# Reading an Interface: A Minibinder Against a GntR-Type HTH Domain

The target in these notes is a bacterial HTH gntR-type domain-containing protein. The GntR family consists largely of transcription regulators that grip DNA through a helix-turn-helix domain. The binder is a 69-residue minibinder.

Target sequence: MDGNSTLNGPEAQRPIATPTTLKAHVFNMLREAIISGRYKPGARLNESQLAREFNISRIPIREALMQLQEHGLVMNHERRGMFVTELTDEDVQRINSLRVVLEAEALKLCRANMTKQNAAKLTNLVEQMEAWEDGAEIDAAAIDLEFHRTLWALAGNPYLTKTLDSLSTVLFAHTALEHVSNETIKWRLNHHRGLLDVVLGKSDVSPEDAVISHLRVSYDEPEKFSSYAAEQPAGPEADAPRAKRKAAGVK

Starting design: MVIEKLEKIEEVAEKFGLGQLGGFAKIDEDEIDEDELRNFARFLLLFMRRYGEKEDYEEFKKEIIEIIK

Here is the predicted structure of the unmutated complex.
Amino acid sequence: MDGNSTLNGPEAQRPIATPTTLKAHVFNMLREAIISGRYKPGARLNESQLAREFNISRIPIREALMQLQEHGLVMNHERRGMFVTELTDEDVQRINSLRVVLEAEALKLCRANMTKQNAAKLTNLVEQMEAWEDGAEIDAAAIDLEFHRTLWALAGNPYLTKTLDSLSTVLFAHTALEHVSNETIKWRLNHHRGLLDVVLGKSDVSPEDAVISHLRVSYDEPEKFSSYAAEQPAGPEADAPRAKRKAAGVK
Amino acid sequence: MVIEKLEKIEEVAEKFGLGQLGGFAKIDEDEIDEDELRNFARFLLLFMRRYGEKEDYEEFKKEIIEIIK
Repeated sequence: MDGNSTLNGPEAQRPIATPTTLKAHVFNMLREAIISGRYKPGARLNESQLAREFNISRIPIREALMQLQEHGLVMNHERRGMFVTELTDEDVQRINSLRVVLEAEALKLCRANMTKQNAAKLTNLVEQMEAWEDGAEIDAAAIDLEFHRTLWALAGNPYLTKTLDSLSTVLFAHTALEHVSNETIKWRLNHHRGLLDVVLGKSDVSPEDAVISHLRVSYDEPEKFSSYAAEQPAGPEADAPRAKRKAAGVK
Repeated sequence: MVIEKLEKIEEVAEKFGLGQLGGFAKIDEDEIDEDELRNFARFLLLFMRRYGEKEDYEEFKKEIIEIIK
């Protein structure tokens, strides 16, 4: 019990929602730590070190790392251990080409099954992003990811949701290393309305083109994602050099 | 100073119940850089948004952002 009790703090008036197993707790914490860049792409995740640092046994750490590997967030290098997945530019392009196909399907399913309640939920999230204030860049990923996870869940295909969550989580971790201006963050957050308008039936833009346009805002060379063409939106000039979007500290 | 901001962030995290995350809600090293501090703050915000109460998240976010400004 002693190793497990570090994750079950004292009873507070407003406790964090606690999963039922220690493995699930460790998985959730490691996943968010990877997404945030706290554990950087390419970093080694040592079972013994994590167990000591967090005062829990190695078994739940190993199990969580294996689950993270199944989701593509960590990689096992034979004889060297587990490492946070590191993406090349080509990996990003390949993942985004899949996102075009899968997210377009999610938009189609959401539009086909749209309800007033679900429309209000998605609209509220987009309004939160559009109301985002300068200086809060550290929370931008949280609301962005919540919008996408909500959209995928509303599509109603759990296999699609699971696949998109795995792929997008790796990409969010990759982009967490970027150092971009608040103007760029605000501009990116404001480009979620295009997706919303498609699912609400307020846009003649195809689902594929809407996804491509959305991805183009955040990634270099979007024409390499798919054969589907999309008009490129104008972005903030200072952050636009294709190869320079990667921070020097990525590696 | 970055270490002073870290100590304040850890104090706020404890206040909002993130102490139950144990070592995940702390950085024990004496020297960290600005990127590590920001990534730690981002981790706490991501976790709190997904697993915490909405009202707590908004209050927590406000305090964290004030520290890292």

The structures and the outcomes below were all computed, not measured: each variant was judged by modelling the complex and rating the modelled interface. Whether any of these designs binds in reality is unknown.

In the starting model, the binder met the target through a loop and two helices. The loop, roughly L18 to K26, ran along the target's I16, M29, L30 and F54, and the backbones of G23, F24 and K26 each formed a hydrogen bond with the target's R38. Helix 2 supplied the core. Its F43, L46 and F47 covered a largely greasy surface that included the target's M29, A33, I35 and A141, while around them R38, R42, R49 and R50 offered positive charge to a target surface carrying E32, E137 and E146. Helix 3 added a smaller edge, where K61 paired with the target's D139.

Each variant was compared with the incumbent, the best design up to that point. The mutations and the old contacts come first, so pause there and guess.

## 1. K26F and F43L

The first variant changed two binder residues. K26, in the loop, touched the target through its backbone, which hydrogen-bonded to the target's R38. F43, in helix 2, lay against the target's M29, E32, A33 and R38.

With K26F and F43L, binding was predicted to weaken greatly, and the starting design remained the incumbent. The model gave no trustworthy placement for the variant, so there were no new contacts to read. One possible reason is that leucine, smaller than phenylalanine and without its ring, covered less of the surface around M29 and A33. The two mutations were not tested apart.

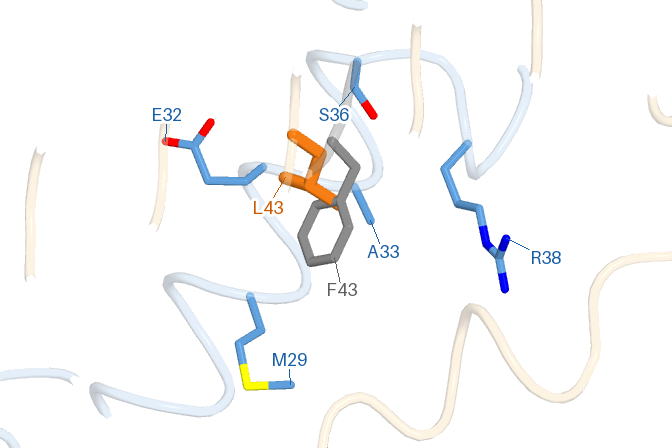
Close-up of F43L, with the old side chain in gray, the new one in orange and the target's M29, E32, A33, S36 and R38 in blue. These views use one predicted model apiece and draw its polar contacts as dashes; the text goes by what most predictions agree on, which may be fewer bonds.

## 2. F16W and Y57K

Both positions sat at the margin of the interface. F16, in helix 1, only grazed the target's R14 and I16. Y57, in helix 3, came just within reach of the target's D139 and A142.

The F16W and Y57K variant was set against the incumbent, and its predicted binding was found to be far inferior. Nothing was carried forward. The binder could no longer be placed reliably, and the slight old contacts do not explain so large a drop. Charge alone would even have favored a lysine near D139.

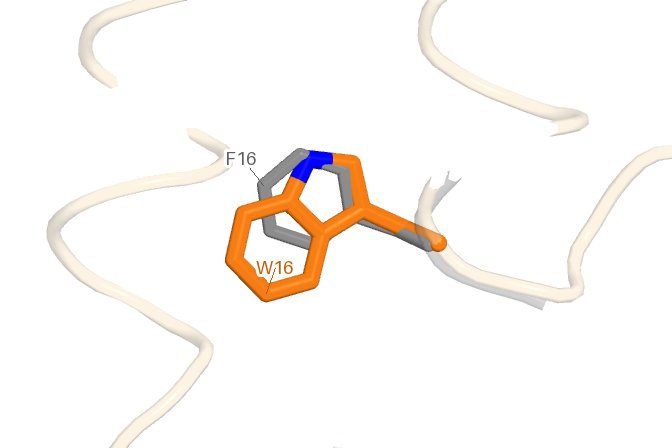
Close-up of F16W, with the variant laid onto the earlier design's pose and no target residue close enough to be drawn.

## 3. L18F and F24L

Here two loop residues changed, one from leucine to phenylalanine and the other the reverse. L18 rested on the target's I16. F24 lay against the target's M29, L30 and F54, and its backbone hydrogen-bonded to the target's R38.

With L18F and F24L, the overall complex was predicted to be more tightly bound. This variant became the incumbent, so F18 and L24 were carried forward. F18 still rested on I16. L24 kept its old contacts and its backbone hydrogen bond, and now also touched the target's R38 and Y39. Nearby, L21 gained contact with the target's H25, including a backbone hydrogen bond, and the backbones of G23 and the target's E53 became bonded. A likely reason is that both swaps kept the loop greasy while letting it meet more of the target. Which swap mattered more was not resolved.

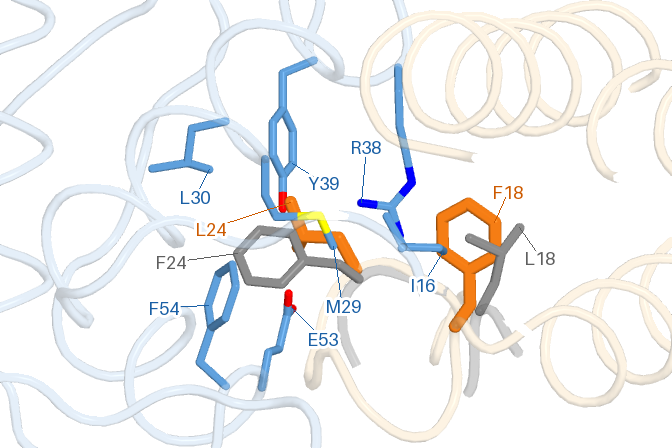
Close-up of L18F and F24L, with the target's I16, M29, L30, R38, Y39, E53 and F54.

## 4. I27Y and R49M

I27, at the end of the loop, scarcely reached the target's R38. R49, in helix 2, was far busier: it hydrogen-bonded to the target's Q128, lay against A142 and I143, and formed a salt bridge with E146.

With I27Y and R49M, binding was predicted to weaken greatly, and the incumbent stood. The pose shifted. Y27 had no lasting contact with the target, while M49 still covered A142, I143 and E146 but had lost both the hydrogen bond and the salt bridge. The loop contacts from L21 to H25 and from G23 to E53 disappeared too, although Y51 gained contact with E32. The lost charge at position 49 probably contributed, since methionine cannot pair with E146.

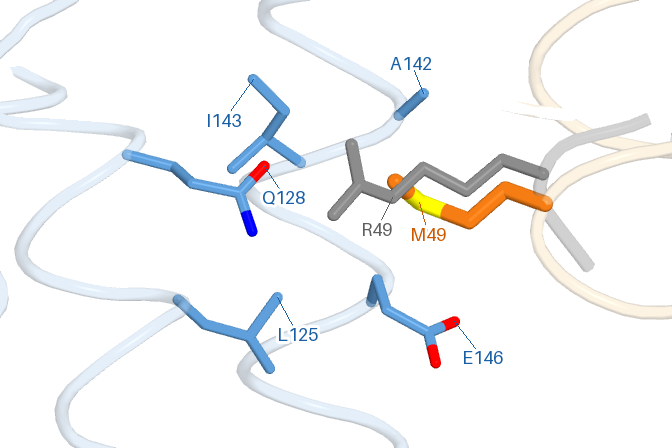
Close-up of R49M, with the target's L125, Q128, A142, I143 and E146.

## 5. L21T and R42S

L21, in the loop, lay against the target's I16 and H25, and its backbone hydrogen-bonded to H25. R42, in helix 2, used its side chain to hydrogen-bond to the backbone of the target's S36, covered S36 and I138, and formed a salt bridge with E137.

The L21T and R42S variant was set against the incumbent, and its predicted binding was found to be far inferior. The incumbent was kept. No dependable pose emerged. One plausible reason is that serine is short and uncharged, so it could not replace arginine's pairing with E137. The share due to L21T is unknown.

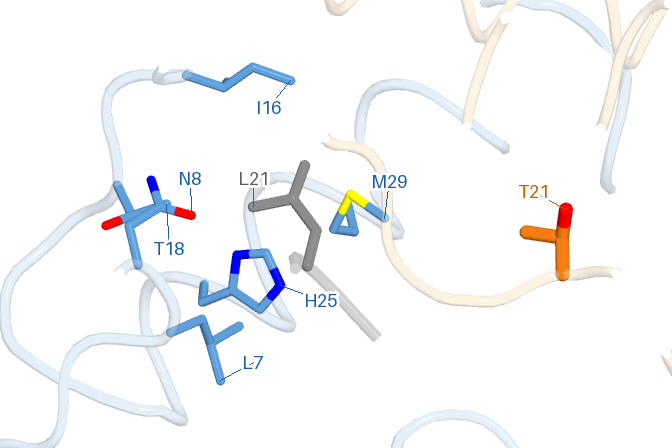
Close-up of L21T, with the variant laid onto the earlier design's pose and the target's L7, N8, I16, T18, H25 and M29.

## 6. L24D and R49E

Both mutations introduced a negative charge. L24 lay among the target's M29, L30, R38, Y39 and F54, with its backbone bonded to R38. R49 had its hydrogen bond to the target's Q128, its contact with A142 and I143, and its salt bridge with E146.

With L24D and R49E, the overall complex was predicted to be much more loosely bound, so neither mutation was kept. The model could not settle on a pose. The likeliest reason is charge at position 49, where a glutamate would face the target's E146, like against like. Aspartate may also have suited the greasy site at 24 poorly, but the pair cannot be separated.

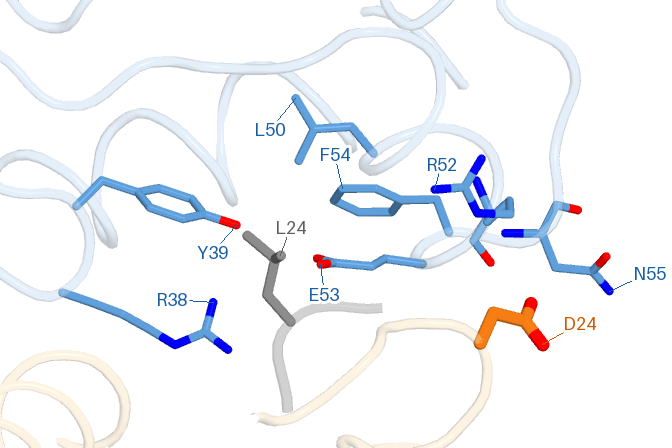
Close-up of L24D, with the variant laid onto the earlier design's pose and the target's R38, Y39, L50, R52, E53, F54 and N55.

## 7. I27W and Y57K

I27 had only a faint contact with the target's R38, and Y57 only faint ones with D139 and A142. Y57K had appeared before, alongside F16W.

With I27W and Y57K, binding was predicted to weaken greatly, and the incumbent stayed in place. Again the binder's position could not be modelled with confidence. The old contacts were too slight to account for the result, and the cause remains open.

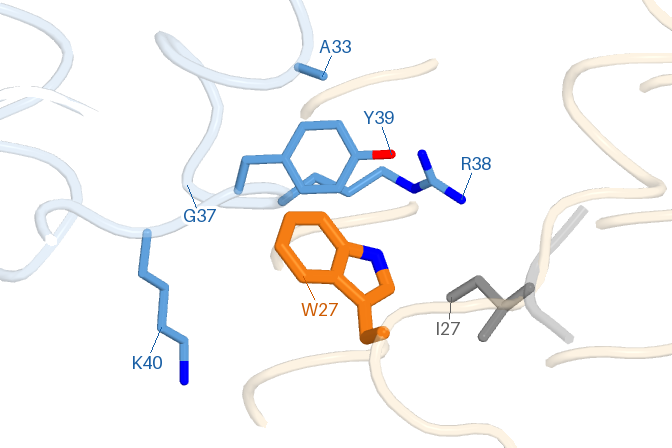
Close-up of I27W, with the variant laid onto the earlier design's pose and the target's A33, G37, R38, Y39 and K40.

## 8. L21S and L46N

Two leucines gave way to polar residues. L21 touched the target's I16 and H25 and held its backbone hydrogen bond to H25. L46, in the middle of helix 2, was set against the target's I35, S36, A141 and A142.

The L21S and L46N variant was set against the incumbent, and its predicted binding was found to be far inferior. The incumbent did not change. No reliable complex was produced. A fair inference is that the smaller or more polar side chains gave up greasy contact with I16, I35 and the two alanines.

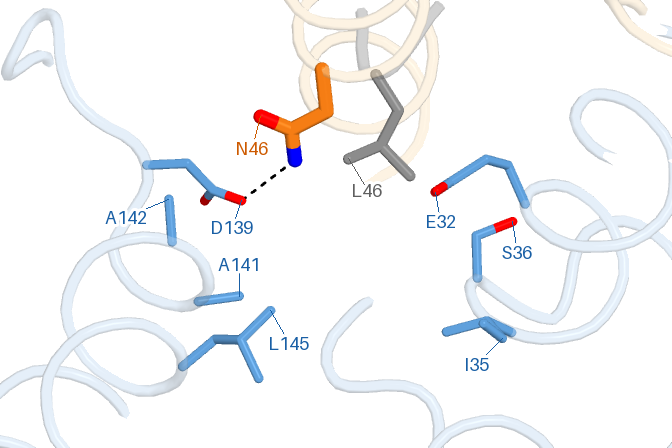
Close-up of L46N, with the target's E32, I35, S36, D139, A141, A142 and L145.

## 9. F18N and K26G

F18, one of the residues carried forward earlier, rested on the target's I16. K26 contributed its backbone hydrogen bond to the target's R38.

With F18N and K26G, the overall complex was predicted to be more loosely bound, a plain loss but not a collapse. The incumbent kept F18 and K26. N18 had no lasting contact with the target, and G26 came only marginally near R38 and E53. L21 lost its contacts with H25, and L24 moved off L30. In partial exchange, the backbone of Q20 bonded to H25 and I27 settled against R38. Polar asparagine was probably a poor partner for the greasy I16.

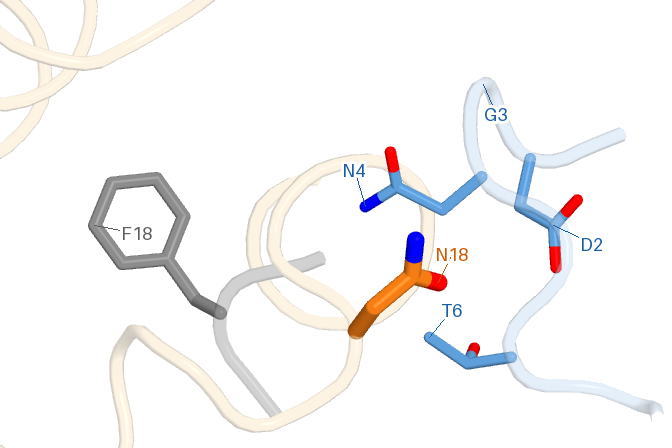
Close-up of F18N, with the old binder laid onto the new pose and the target's D2, G3, N4 and T6.

## 10. Q20F and L46V

Q20, in the loop, was only loosely near the target's L7, N8 and G9. L46 filled its place against the target's I35, S36, A141 and A142.

With Q20F and L46V, binding was predicted to weaken greatly, and neither mutation was adopted. F20 found contact with the target's Q13 and M29. V46 kept S36, A141 and A142, added E32 and L145, and lost I35. Y51 also gained E32. Against that, L21 lost H25 and G23 lost its bond to E53. Perhaps the bulkier phenylalanine disturbed the loop beside it, though the smaller valine may have played a part.

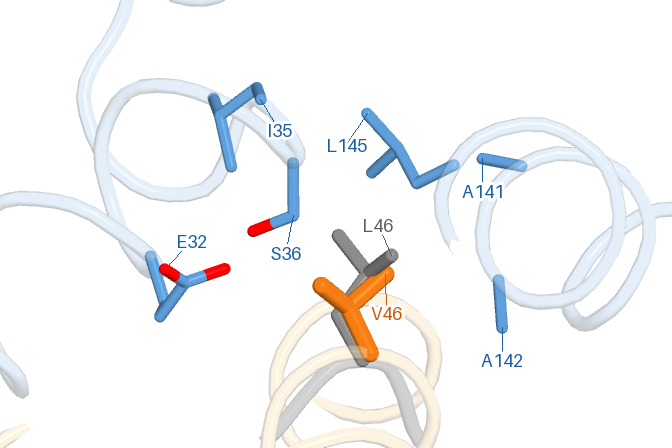
Close-up of L46V, with the target's E32, I35, S36, A141, A142 and L145.

## 11. F16Q and K54L

Both residues were peripheral. F16 skimmed the target's R14 and I16, and K54, in helix 3, was barely within range of the target's Q128.

The F16Q and K54L variant was set against the incumbent, and its predicted binding was found to be far inferior. The incumbent held its place. The modelled pose was not trustworthy, and such minor contacts do not explain the size of the loss.

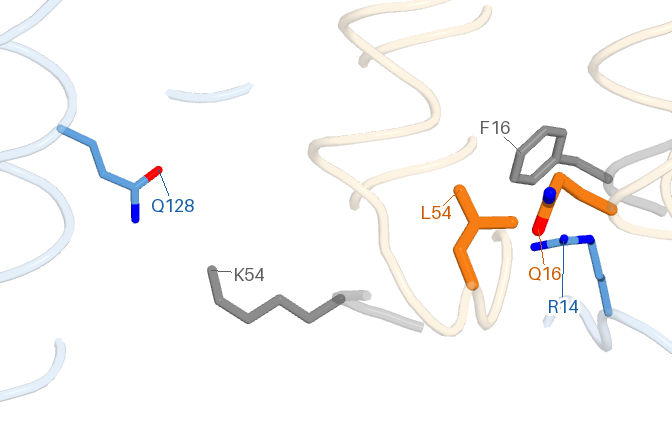
Close-up of F16Q and K54L, with the variant laid onto the earlier design's pose and the target's R14 and Q128.

## 12. R42A and E53W

R42 still had its hydrogen bond to the backbone of the target's S36, its contact with S36 and I138, and its salt bridge with E137. The binder's E53, in a loop, had no lasting contact with the target.

With R42A and E53W, the overall complex was predicted to be much more loosely bound, and R42 and E53 stayed. No pose could be trusted. As with serine earlier, alanine is short and uncharged and could not pair with E137, which may be part of the reason. The effect of E53W cannot be judged separately.

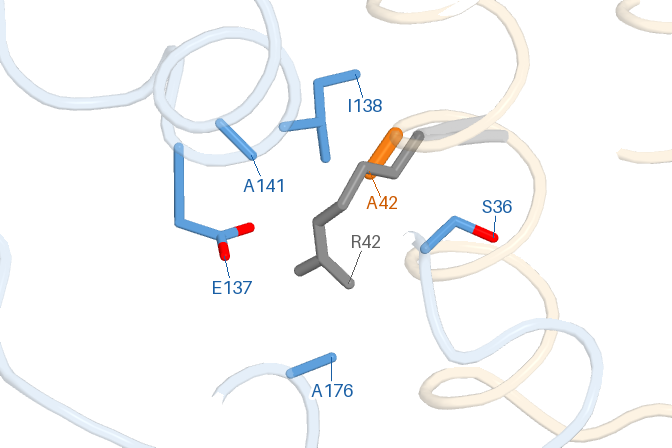
Close-up of R42A, with the variant laid onto the earlier design's pose and the target's S36, E137, I138, A141 and A176.

## 13. L21T and R38L

L21T returned with a new partner. L21 still touched the target's I16 and H25, with a backbone hydrogen bond to H25. The binder's R38, in helix 2, lay against the target's I138.

With L21T and R38L, binding was predicted to weaken greatly, and the incumbent was retained. The variant had no clear placement. Threonine is smaller and more polar than leucine, so it may have covered I16 less well, but R38L could also have contributed.

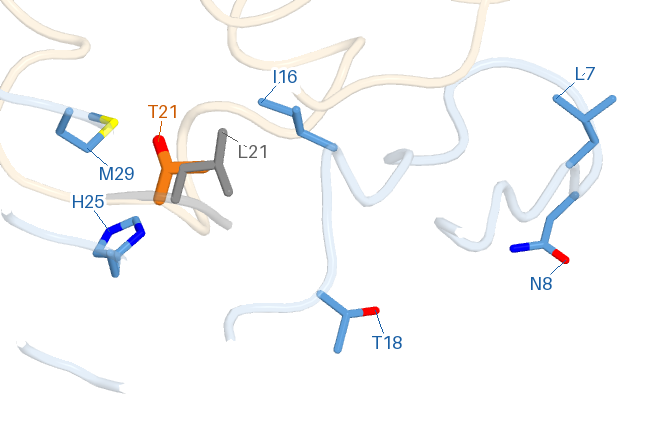
Close-up of L21T, with the target's L7, N8, I16, T18, H25 and M29.

## 14. F47Y and R50E

F47, in helix 2, sat among the target's I16, N28, M29 and E32. R50, one turn along, formed a salt bridge with the target's E32 and lay against R149, but it was also close to two like charges, R31 and R149.

The F47Y and R50E variant was set against the incumbent, and its predicted binding was found to be indistinguishable. The incumbent therefore kept F47 and R50. Y47 touched the same four residues as before. E50 formed a salt bridge with R149 in place of the old one with E32. That exchange of one charge pair for another may be why little changed overall.

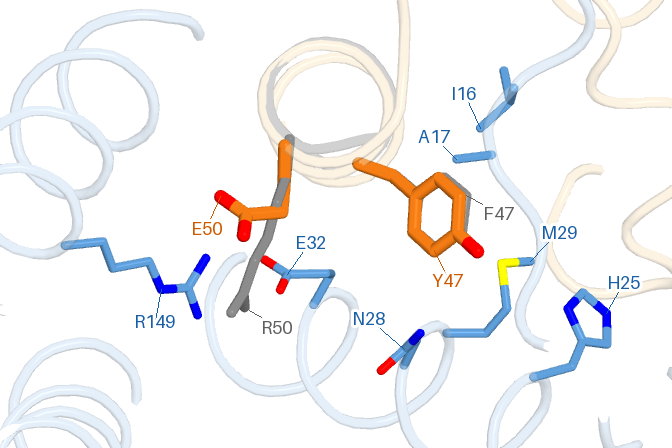
Close-up of F47Y and R50E, with the target's I16, A17, H25, N28, M29, E32 and R149.

## 15. R42K and F47Y

F47Y came back, this time beside a change at position 42. R42 had its hydrogen bond to the backbone of the target's S36, its contact with S36 and I138, and its salt bridge with E137. F47 lay against I16, N28, M29 and E32.

With R42K and F47Y, the overall complex was predicted to be more tightly bound. The variant became the incumbent, carrying K42 and Y47 forward. K42 still covered S36 and I138, but its hydrogen bond and salt bridge were no longer seen, and Y47 kept all four of its contacts. The listed contacts therefore do not explain the gain. Lysine did preserve a long, positively charged side chain near E137, which may be why this change was tolerated.

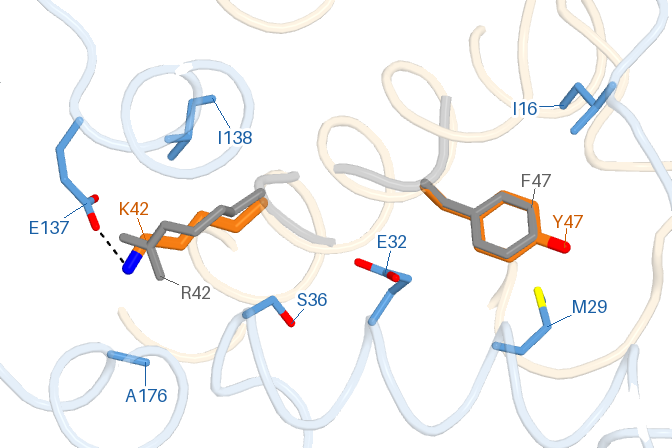
Close-up of R42K and F47Y, with the target's I16, M29, E32, S36, E137, I138 and A176.

## The overall best

The last variant was the best of the series. It differs from the starting design by L18F, F24L, R42K and F47Y, and it was predicted to bind far better than that design, with a confidently modelled interface.

Final design: MVIEKLEKIEEVAEKFGFGQLGGLAKIDEDEIDEDELRNFAKFLLLYMRRYGEKEDYEEFKKEIIEIIK

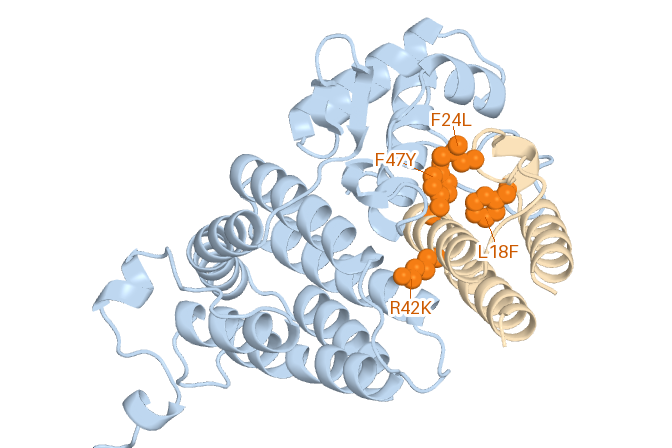
The whole final complex, with the target in pale blue, the binder in pale orange and the side chains that differ from the start as orange spheres.

## What this target wants from a binder

The predictions favor a greasy loop. Position 18 should carry a hydrophobic side chain for the target's I16, and phenylalanine was part of a gain there. Position 21 favors leucine, since every variant with threonine or serine fared far worse, though always with a second mutation present. Position 24 favors leucine among M29, L30 and F54, and aspartate there belonged to a failed pair.

Helix 2 carries the core. The predictions favor an aromatic residue at 43 and leucine at 46. At 47, phenylalanine and tyrosine both fit, and tyrosine was part of the final gain. Position 42 favors a long, positive side chain: lysine was in an improved pair, while serine and alanine were in much weaker ones. Position 49 favors arginine, which can pair with E146. Position 50 is more forgiving, because either charge found a partner.

What the predictions advise against is polar or shortened side chains at the greasy positions, and lost or reversed charge at 49. They also urge caution at the edges. Variants that changed F16, I27 or Y57 all scored far worse for reasons the contacts do not show, and since mutations always came in pairs, the blame at any one position remains uncertain.